The target was an ABM domain-containing protein from Alphaproteobacteria.

Target sequence: MILIEGTVRIPPANLEKARGVMEQMIRASRAEAGCIDYAYSVDVLDPGLIRVNERWESREALAAHFKTAHMATWRSFFPELGITDRSLRLYEADPEPI

Starting minibinder: GRVFTIKELLEWAKELFAYLKEKNPEIESLELYPASEGENFDYVFVQIWYKSGELKEIIMTKEQFYQKYLEMKKEKAKEQ

Predicted starting complex, target first:
């Protein structure tokens, strides 16, 4: 299993404008083959910081995700929305039973 | 602008990314993505995977990307 976690930064004033585009990106990503989970969350203490969490079945599924039409569409909004500092980290892991 | 096609940018990226990997051993891979579909786009994303597992995406204009390519060509010429 592939876990992706990290952050992107958006001017807080643009967050409402970005909501629909983010919703479309999340819904499309969750419908992809090999997507286990896909979520964006606003940091409670830092309204310009969006936390990204993704889980993928394989590296191949993740590589296909980066090439999707909805990913290209999402990227096209970054200049208008002022989205910067996209920083993610990949972990190869499986959840431990509790 | 529209002066640069996807094909041209990808050709330049192949050379630039090979050079960047050579000079930066912490880099695992680089990829170039246009910031929209088709040829009508002003921005590209450079996706950088590090051996640490970190991913960075850097947005820049086509012109800025071309300038990075030219800088690399100049540096390679000095090394010859």
């Amino acid at each position: 299993m592939i876990l992706i976690e990290g952050t992107v930064r958006i001017p807080p004033a643009n967050l409402e404008k970005a909501r629909g585009v983010m919703e479309q990106m999340i819904r499309a990503s969750r419908a992809e083959a090999g997507c286990i989970d896909y979520a964006y969350s606003v940091d409670v203490l830092d309204p310009g910081l969006i936390r990204v969490n993704e889980r993928w079945e394989s590296r191949e599924a993740l590589a296909a995700h980066f090439k999707t039409a909805h990913m290209a569409t999402w990227r096209s909004f970054f200049p208008e929305l002022g989205i910067t500092d996209r920083s993610l980290r990949l972990y190869e892991a499986d959840p431990e039973p509790i | 602008g529209r002066v640069f096609t996807i094909k041209e940018l990808l050709e330049w990226a192949k050379e630039l990314f090979a050079y960047l990997k050579e000079k930066n051993p912490e880099i695992e891979s680089l990829e170039l993505y246009p910031a929209s579909e088709g040829e009508n786009f002003d921005y590209v994303f450079v996706q950088i995977w590090y051996k640490s597992g970190e991913l960075k995406e850097i947005i820049m204009t086509k012109e800025q990307f071309y300038q990075k390519y030219l800088e690399m060509k100049k540096e390679k010429a000095k090394e010859q």

Every structure and every verdict on binding here came from prediction, and none from measurement.

Computationally, the binder carrying E to F at position 57 bound unfavorably compared with the starting design. On the binder's third strand, E57 had formed salt bridges with target R75 and R86 and had also lain against R86. The mutant could not be placed on the target with confidence, so its contacts were unknown. Removing a negative charge from between these arginines was the likely cost. The starting sequence remained the working design.

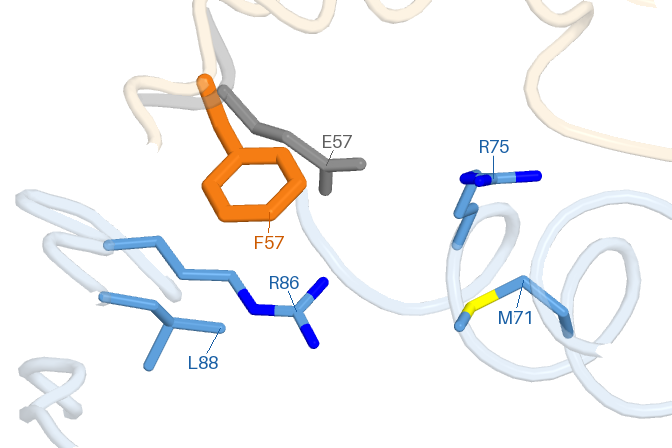
E to F at binder position 57 near target M71, R75, R86 and L88, with the old side chain gray, the new one orange and the target's residues blue. Each close-up shows one of several predicted models, with close polar atoms joined by dashes; the description keeps to bonds found in a majority of the models.

The next replacement was I to Y at position 59, and predicted binding improved. Further along the third strand, I59 had rested against target P79. Y59 kept that contact, reached target F78 as well, and made a hydrogen bond to the backbone of target I83. Tyrosine seemed to suit this spot because it offers a ring for the nonpolar end of the target helix and a hydroxyl for the loop beyond. This mutant became the working design.

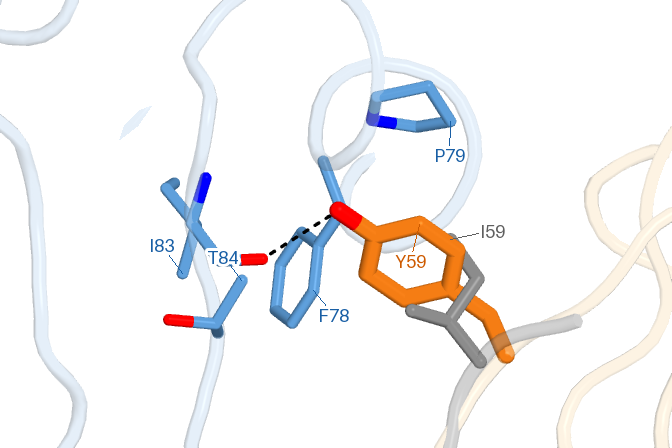
I to Y at binder position 59, with target F78, P79, I83 and T84.

When L to I at position 55 was put into the binder, predicted affinity for the target rose. L55 had packed against target F66 and L88 while pairing its backbone with that of L88. I55 preserved the backbone hydrogen bond, but its side chain met target L90 instead. Isoleucine branches close to the backbone and favors strand conformations, so it may have steadied the pairing between binder and target strands. The replacement was carried forward.

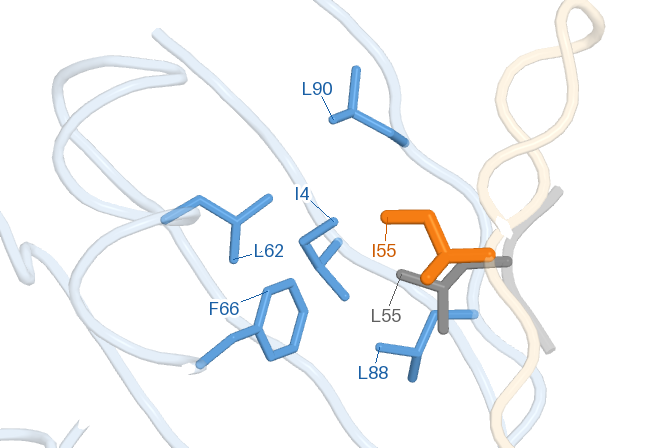
L to I at binder position 55, with target I4, L62, F66, L88 and L90.

Once the binder underwent A to Q at position 35, F to L at 45, K to R at 56 and E to R at 57, its complex was predicted to form far less readily. In the working design, loop residue A35 made a backbone hydrogen bond with target S76, and F45, on the second strand, lay against target R75 and F78. K56 only grazed target R86 and S87, whereas E57 held a salt bridge to R75 and a backbone hydrogen bond to R86. No reliable binding geometry emerged for the mutant. A positive charge facing the arginines and the loss of the ring at 45 were plausible causes, though the replacements could not be separated. All were dropped.

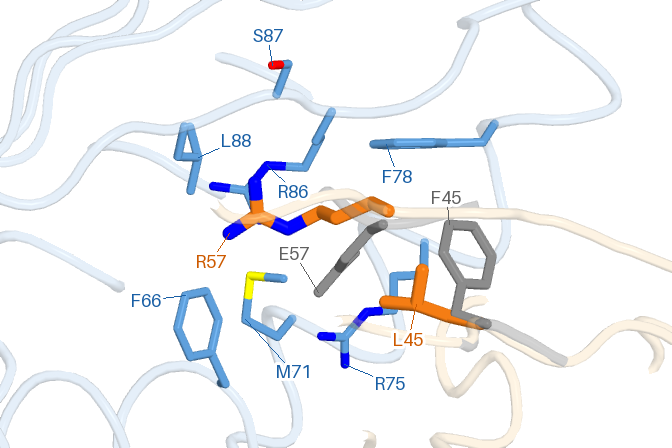
E to R at binder position 57 and F to L at 45, overlaid on the earlier design's pose, with target F66, R75, F78 and R86 among the residues drawn.

The effect of K to W at position 56 on predicted binding was neutral. Where the lysine had brushed target R86 and S87, the tryptophan lay against target D85 and S87. Neighboring side chains on a strand point in opposite directions, so this one probably faced away from the surface engaged by I55 and E57, where extra bulk would count for little. The working design kept K56.

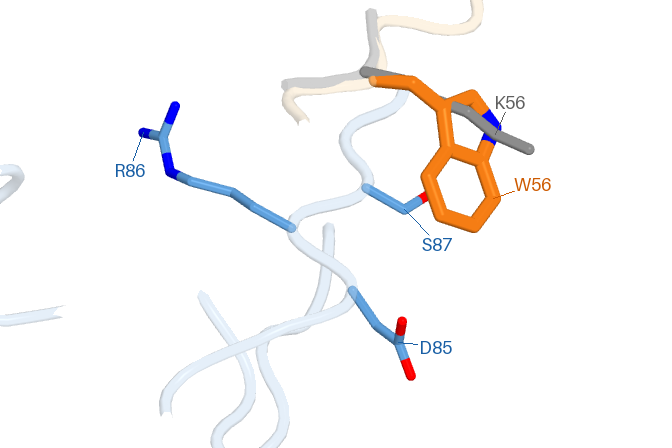
K to W at binder position 56, with target D85, R86 and S87.

In the model, the binder carrying Q to E at position 47 bound less well than the working design. This second-strand residue touched target F66 in either form. The glutamate added a salt bridge to target R75, while binder I55 lost its contact with target L90. A charge is costly to shield from water beside an aromatic ring, and R75 already had a partner in binder E57, so the new bridge may not have paid for itself. Q47 stayed.

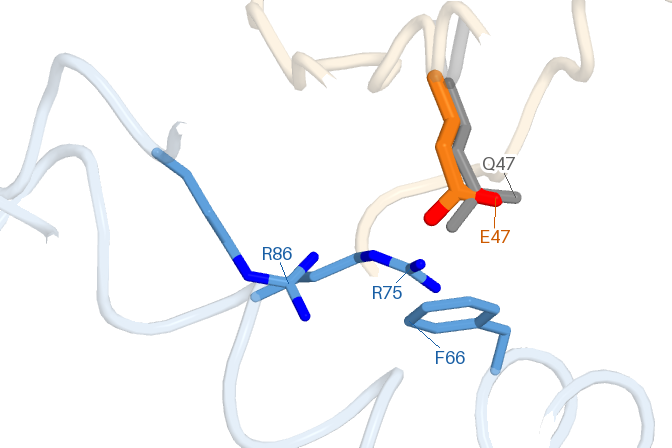
Q to E at binder position 47, with target F66, R75 and R86.

For Y to I at position 33, the computed consequence was weaker binding. From its loop, Y33 had spread across target F66, K67 and R75, whereas I33 reached only R75. New hydrogen bonds appeared from binder E54 to target S87 and from binder Y59 to the backbone of target F78. These lay away from the vacated surface at F66 and K67 and apparently did not make up for it. The mutant was set aside.

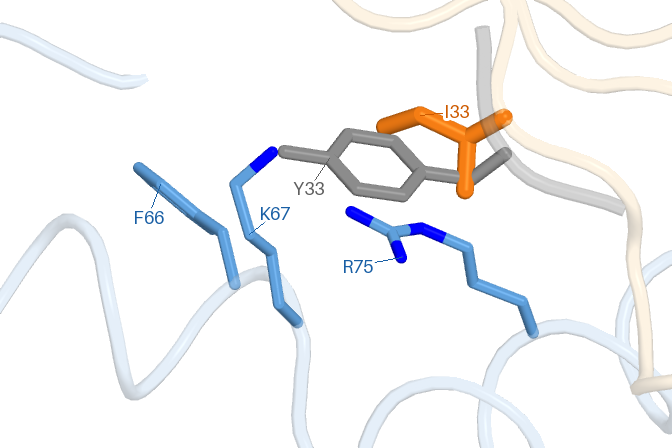
Y to I at binder position 33, with target F66, K67 and R75.

With F to M at position 45 in the binder, predicted affinity fell sharply. M45 still met target R75 but no longer touched target F78. The disturbance also spread: binder E57 lost its salt bridge with R75, and binder Y59 exchanged its hydrogen bond to the I83 backbone for one to the R75 backbone. This suggested that the rigid phenyl ring both covered F78 and helped hold R75 in place, which a flexible methionine could not do. F45 was retained.

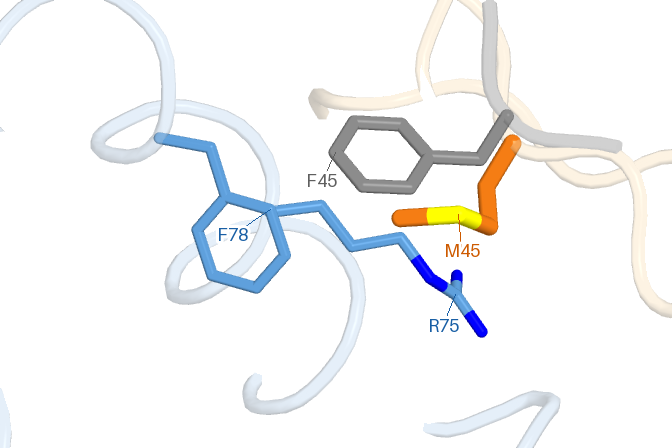
F to M at binder position 45, with target R75 and F78.

After Y to H at position 43, F to Y at 45, I to V at 55 and Y to F at 59, the complex was expected to form much less readily. Binder Y43 had rested on target P79, F45 on R75 and F78, and I55 on L90, while Y59 had covered F78 and P79 and bonded to the I83 backbone. The mutant's position on the target was too uncertain to read. Each replacement looked conservative, but together they shrank the side chains at 43 and 55, added a hydroxyl at 45 and removed the hydrogen-bonding one at 59. None could be blamed alone, and none was kept.

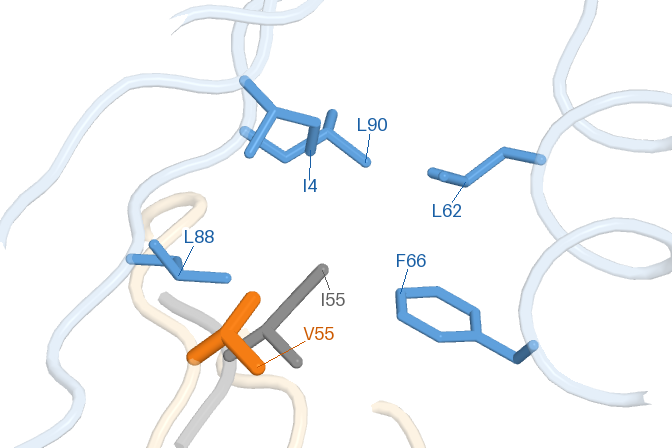
I to V at binder position 55, with target I4, L62, F66, L88 and L90.

The effect of S to G at position 36 on computed binding was positive. Loop residue S36 had scarcely met target A72, whereas G36 formed a backbone-to-backbone hydrogen bond with it. Glycine has no side chain and can adopt backbone angles that other residues resist, which probably let the loop settle closer to the target helix. G36 entered the working design.

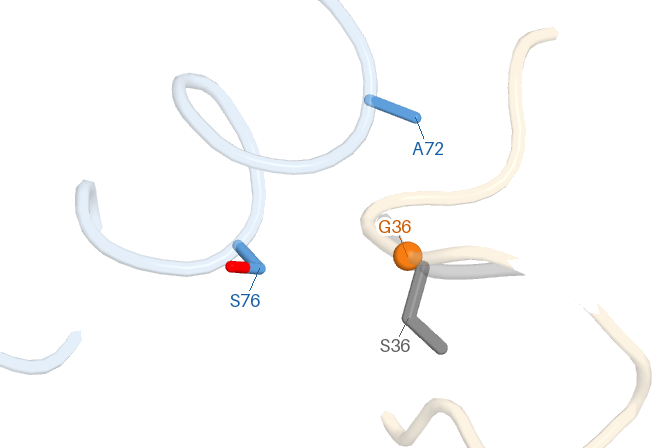
S to G at binder position 36, with target A72 and S76.

Computationally, the binder carrying F to H at position 45, G to S at 53, I to V at 55 and E to K at 57 bound far less favorably than the working design. Binder G53, I55 and E57 had paired through their backbones with target L90, L88 and R86, respectively. E57 had also bridged to R75 and R86, and F45 had lain against R75 and F78. The prediction gave no trustworthy complex. Charge reversal at 57 and a smaller, more polar ring at 45 were the suspects suggested by earlier mutants, although this one isolated neither. The working design was unchanged.

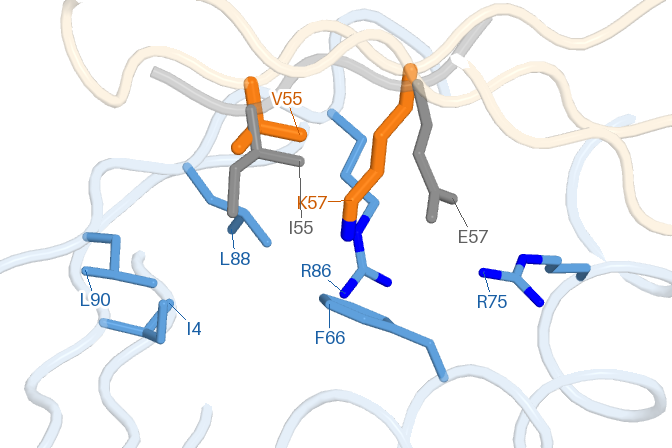
E to K at binder position 57 and I to V at 55, overlaid on the earlier design's pose, with target I4, F66, R75, R86, L88 and L90.

Next came Y to R at position 43, and predicted binding worsened greatly. On the second strand, Y43 had packed against target P79, which R43 hardly reached. Proline rings sit well against aromatic faces, and a flexible, charged side chain was probably a poor substitute. The added positive charge may also have been unwelcome on an arginine-rich target surface. Y43 was kept.

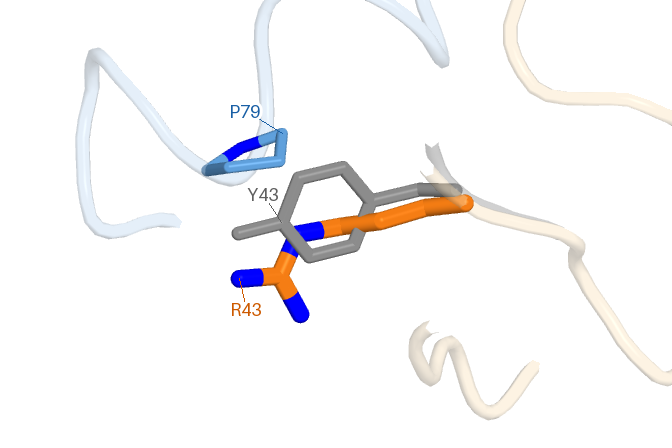
Y to R at binder position 43, with target P79.

When Y to V at position 33 was put into the binder, predicted affinity held. Like isoleucine earlier, valine gave up target F66 and K67 and touched only R75. This time its neighbors filled in: binder E31 formed a salt bridge with K67, and binder P34 packed against K67 and made a backbone hydrogen bond to R75. These gains plausibly offset the missing ring. The background now included G36, so the difference from isoleucine could not be assigned to the side chain alone. Valine was not adopted.

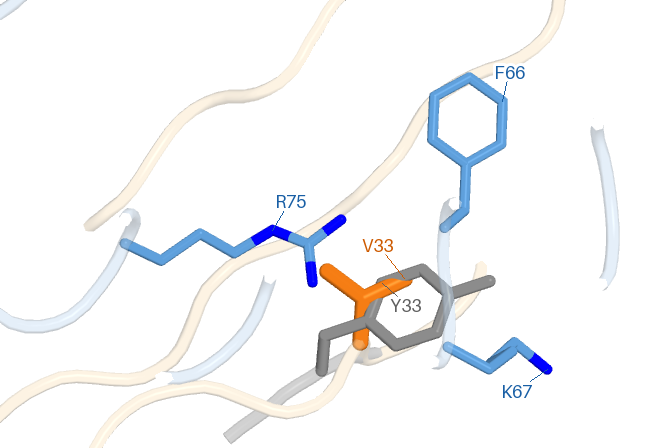
Y to V at binder position 33, with target F66, K67 and R75.

Once the binder underwent L to Q at position 10, L to I at 20, Y to M at 33 and G to A at 53, its complex was predicted to form more readily. Positions 10 and 20, in the binder's first helix, had no persistent target contact before or after. A53 kept the backbone hydrogen bond that G53 had made with target L90. M33 touched only target R75, losing F66 and K67, and binder E31 and P34 gained the same contacts as in the valine mutant. Since those gains had previously only broken even, the contacts did not explain the improvement, and no single replacement could take the credit. The whole set was carried forward.

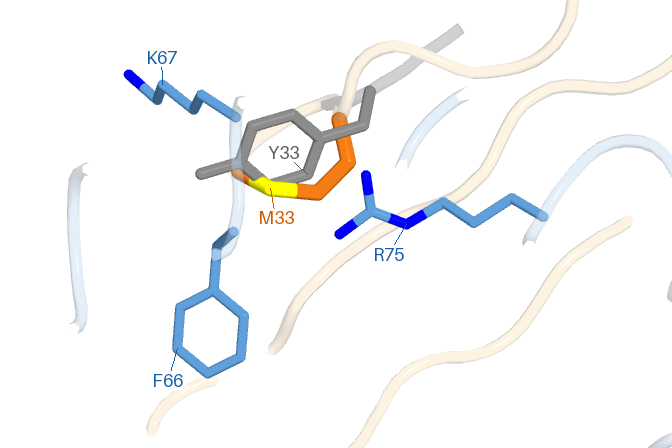
Y to M at binder position 33, with target F66, K67 and R75.

The effect of E to P at position 31 on predicted binding was negative. On the first strand, E31 had made the salt bridge with target K67, whereas P31 had no lasting contact with the target. Binder E57 gained packing against target R75, evidently too little to compensate. Proline removed the charge and also a backbone hydrogen-bond donor, so it may have disturbed the binder's strand as well. E31 remained.

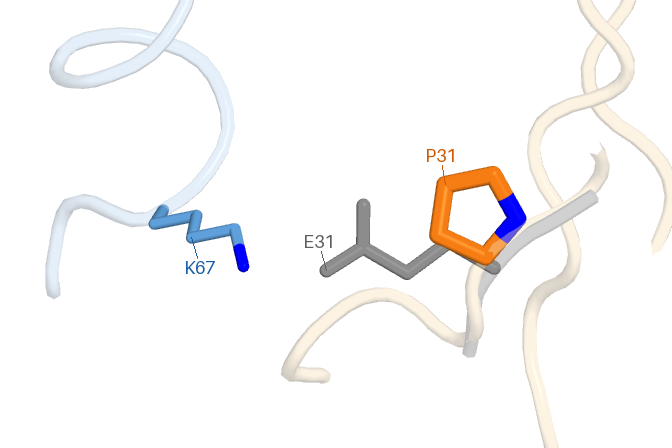
E to P at binder position 31, with target K67.

In the model, the binder carrying E to K at position 57, this time alone, bound far worse than the working design. E57 had made salt bridges with target R75 and R86, along with packing and a backbone hydrogen bond to R86. The lysine mutant had no dependable placement on the target. Charge reversal was thus sufficient for a large predicted loss, probably because attraction to the arginines became repulsion. The glutamate stayed.

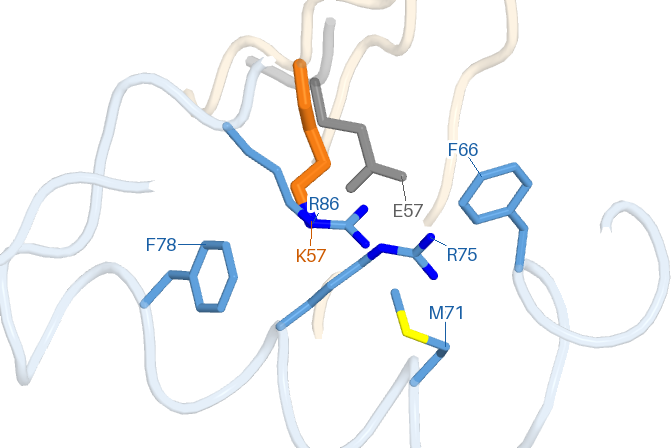
E to K at binder position 57, overlaid on the earlier design's pose, with target F66, M71, R75, F78 and R86.

For Y to W at position 43, computed binding was essentially unchanged. W43 rested on target P79 just as Y43 had. Set beside the arginine result, this suggested that the position needed a broad aromatic face and gained nothing from a larger one. The working design kept Y43.

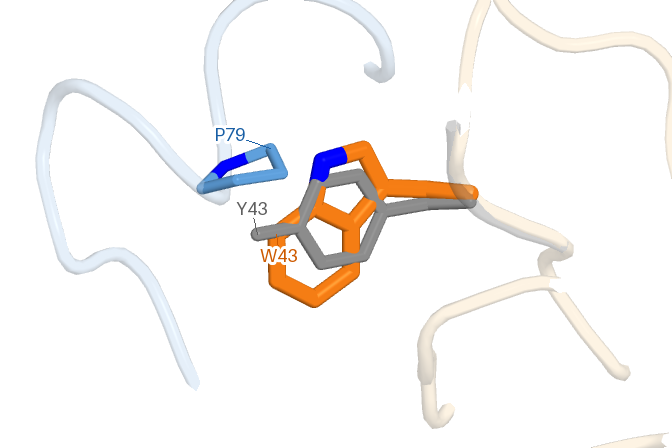
Y to W at binder position 43, with target P79.

That working design was the best overall, with a confidently modelled interface and far better predicted binding than the start. It carried Q10, I20, M33, G36, A53, I55 and Y59.

Final sequence: GRVFTIKELQEWAKELFAYIKEKNPEIESLELMPAGEGENFDYVFVQIWYKSAEIKEIYMTKEQFYQKYLEMKKEKAKEQ

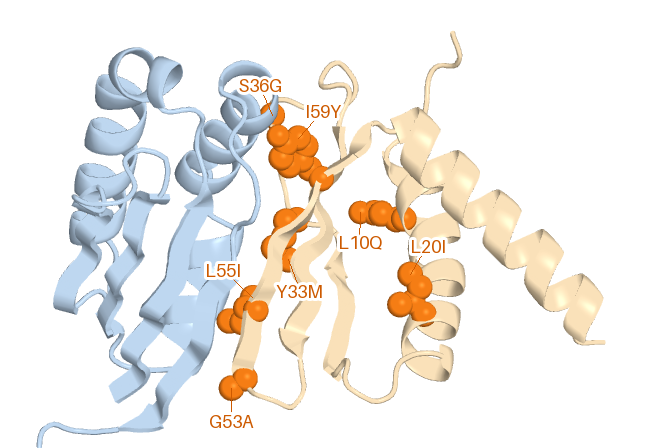
The whole final complex, with the target pale blue, the binder pale orange and the side chains that differ from the start as orange spheres.

The predictions favored a binder that paired its backbone at 53, 55 and 57 with target L90, L88 and R86, with isoleucine preferred to leucine at 55. They favored glutamate at 57 between target R75 and R86, and aromatic rings along the target helix: phenylalanine at 45 against R75 and F78, tyrosine or tryptophan at 43 on P79, and tyrosine at 59 reaching F78, P79 and the I83 backbone. Binder W49, never varied, lay against target F66 and L90, and neutral glutamine was preferred to glutamate at 47 beside F66. Glycine suited position 36 next to target A72, and position 33 could do without its ring when binder E31 and P34 engaged target K67. Position 56 tolerated bulk without benefit. The replacements to avoid, by these predictions, were a positive charge at 57 or 43, loss of the acid at 57, loss of the ring at 45, and proline at 31.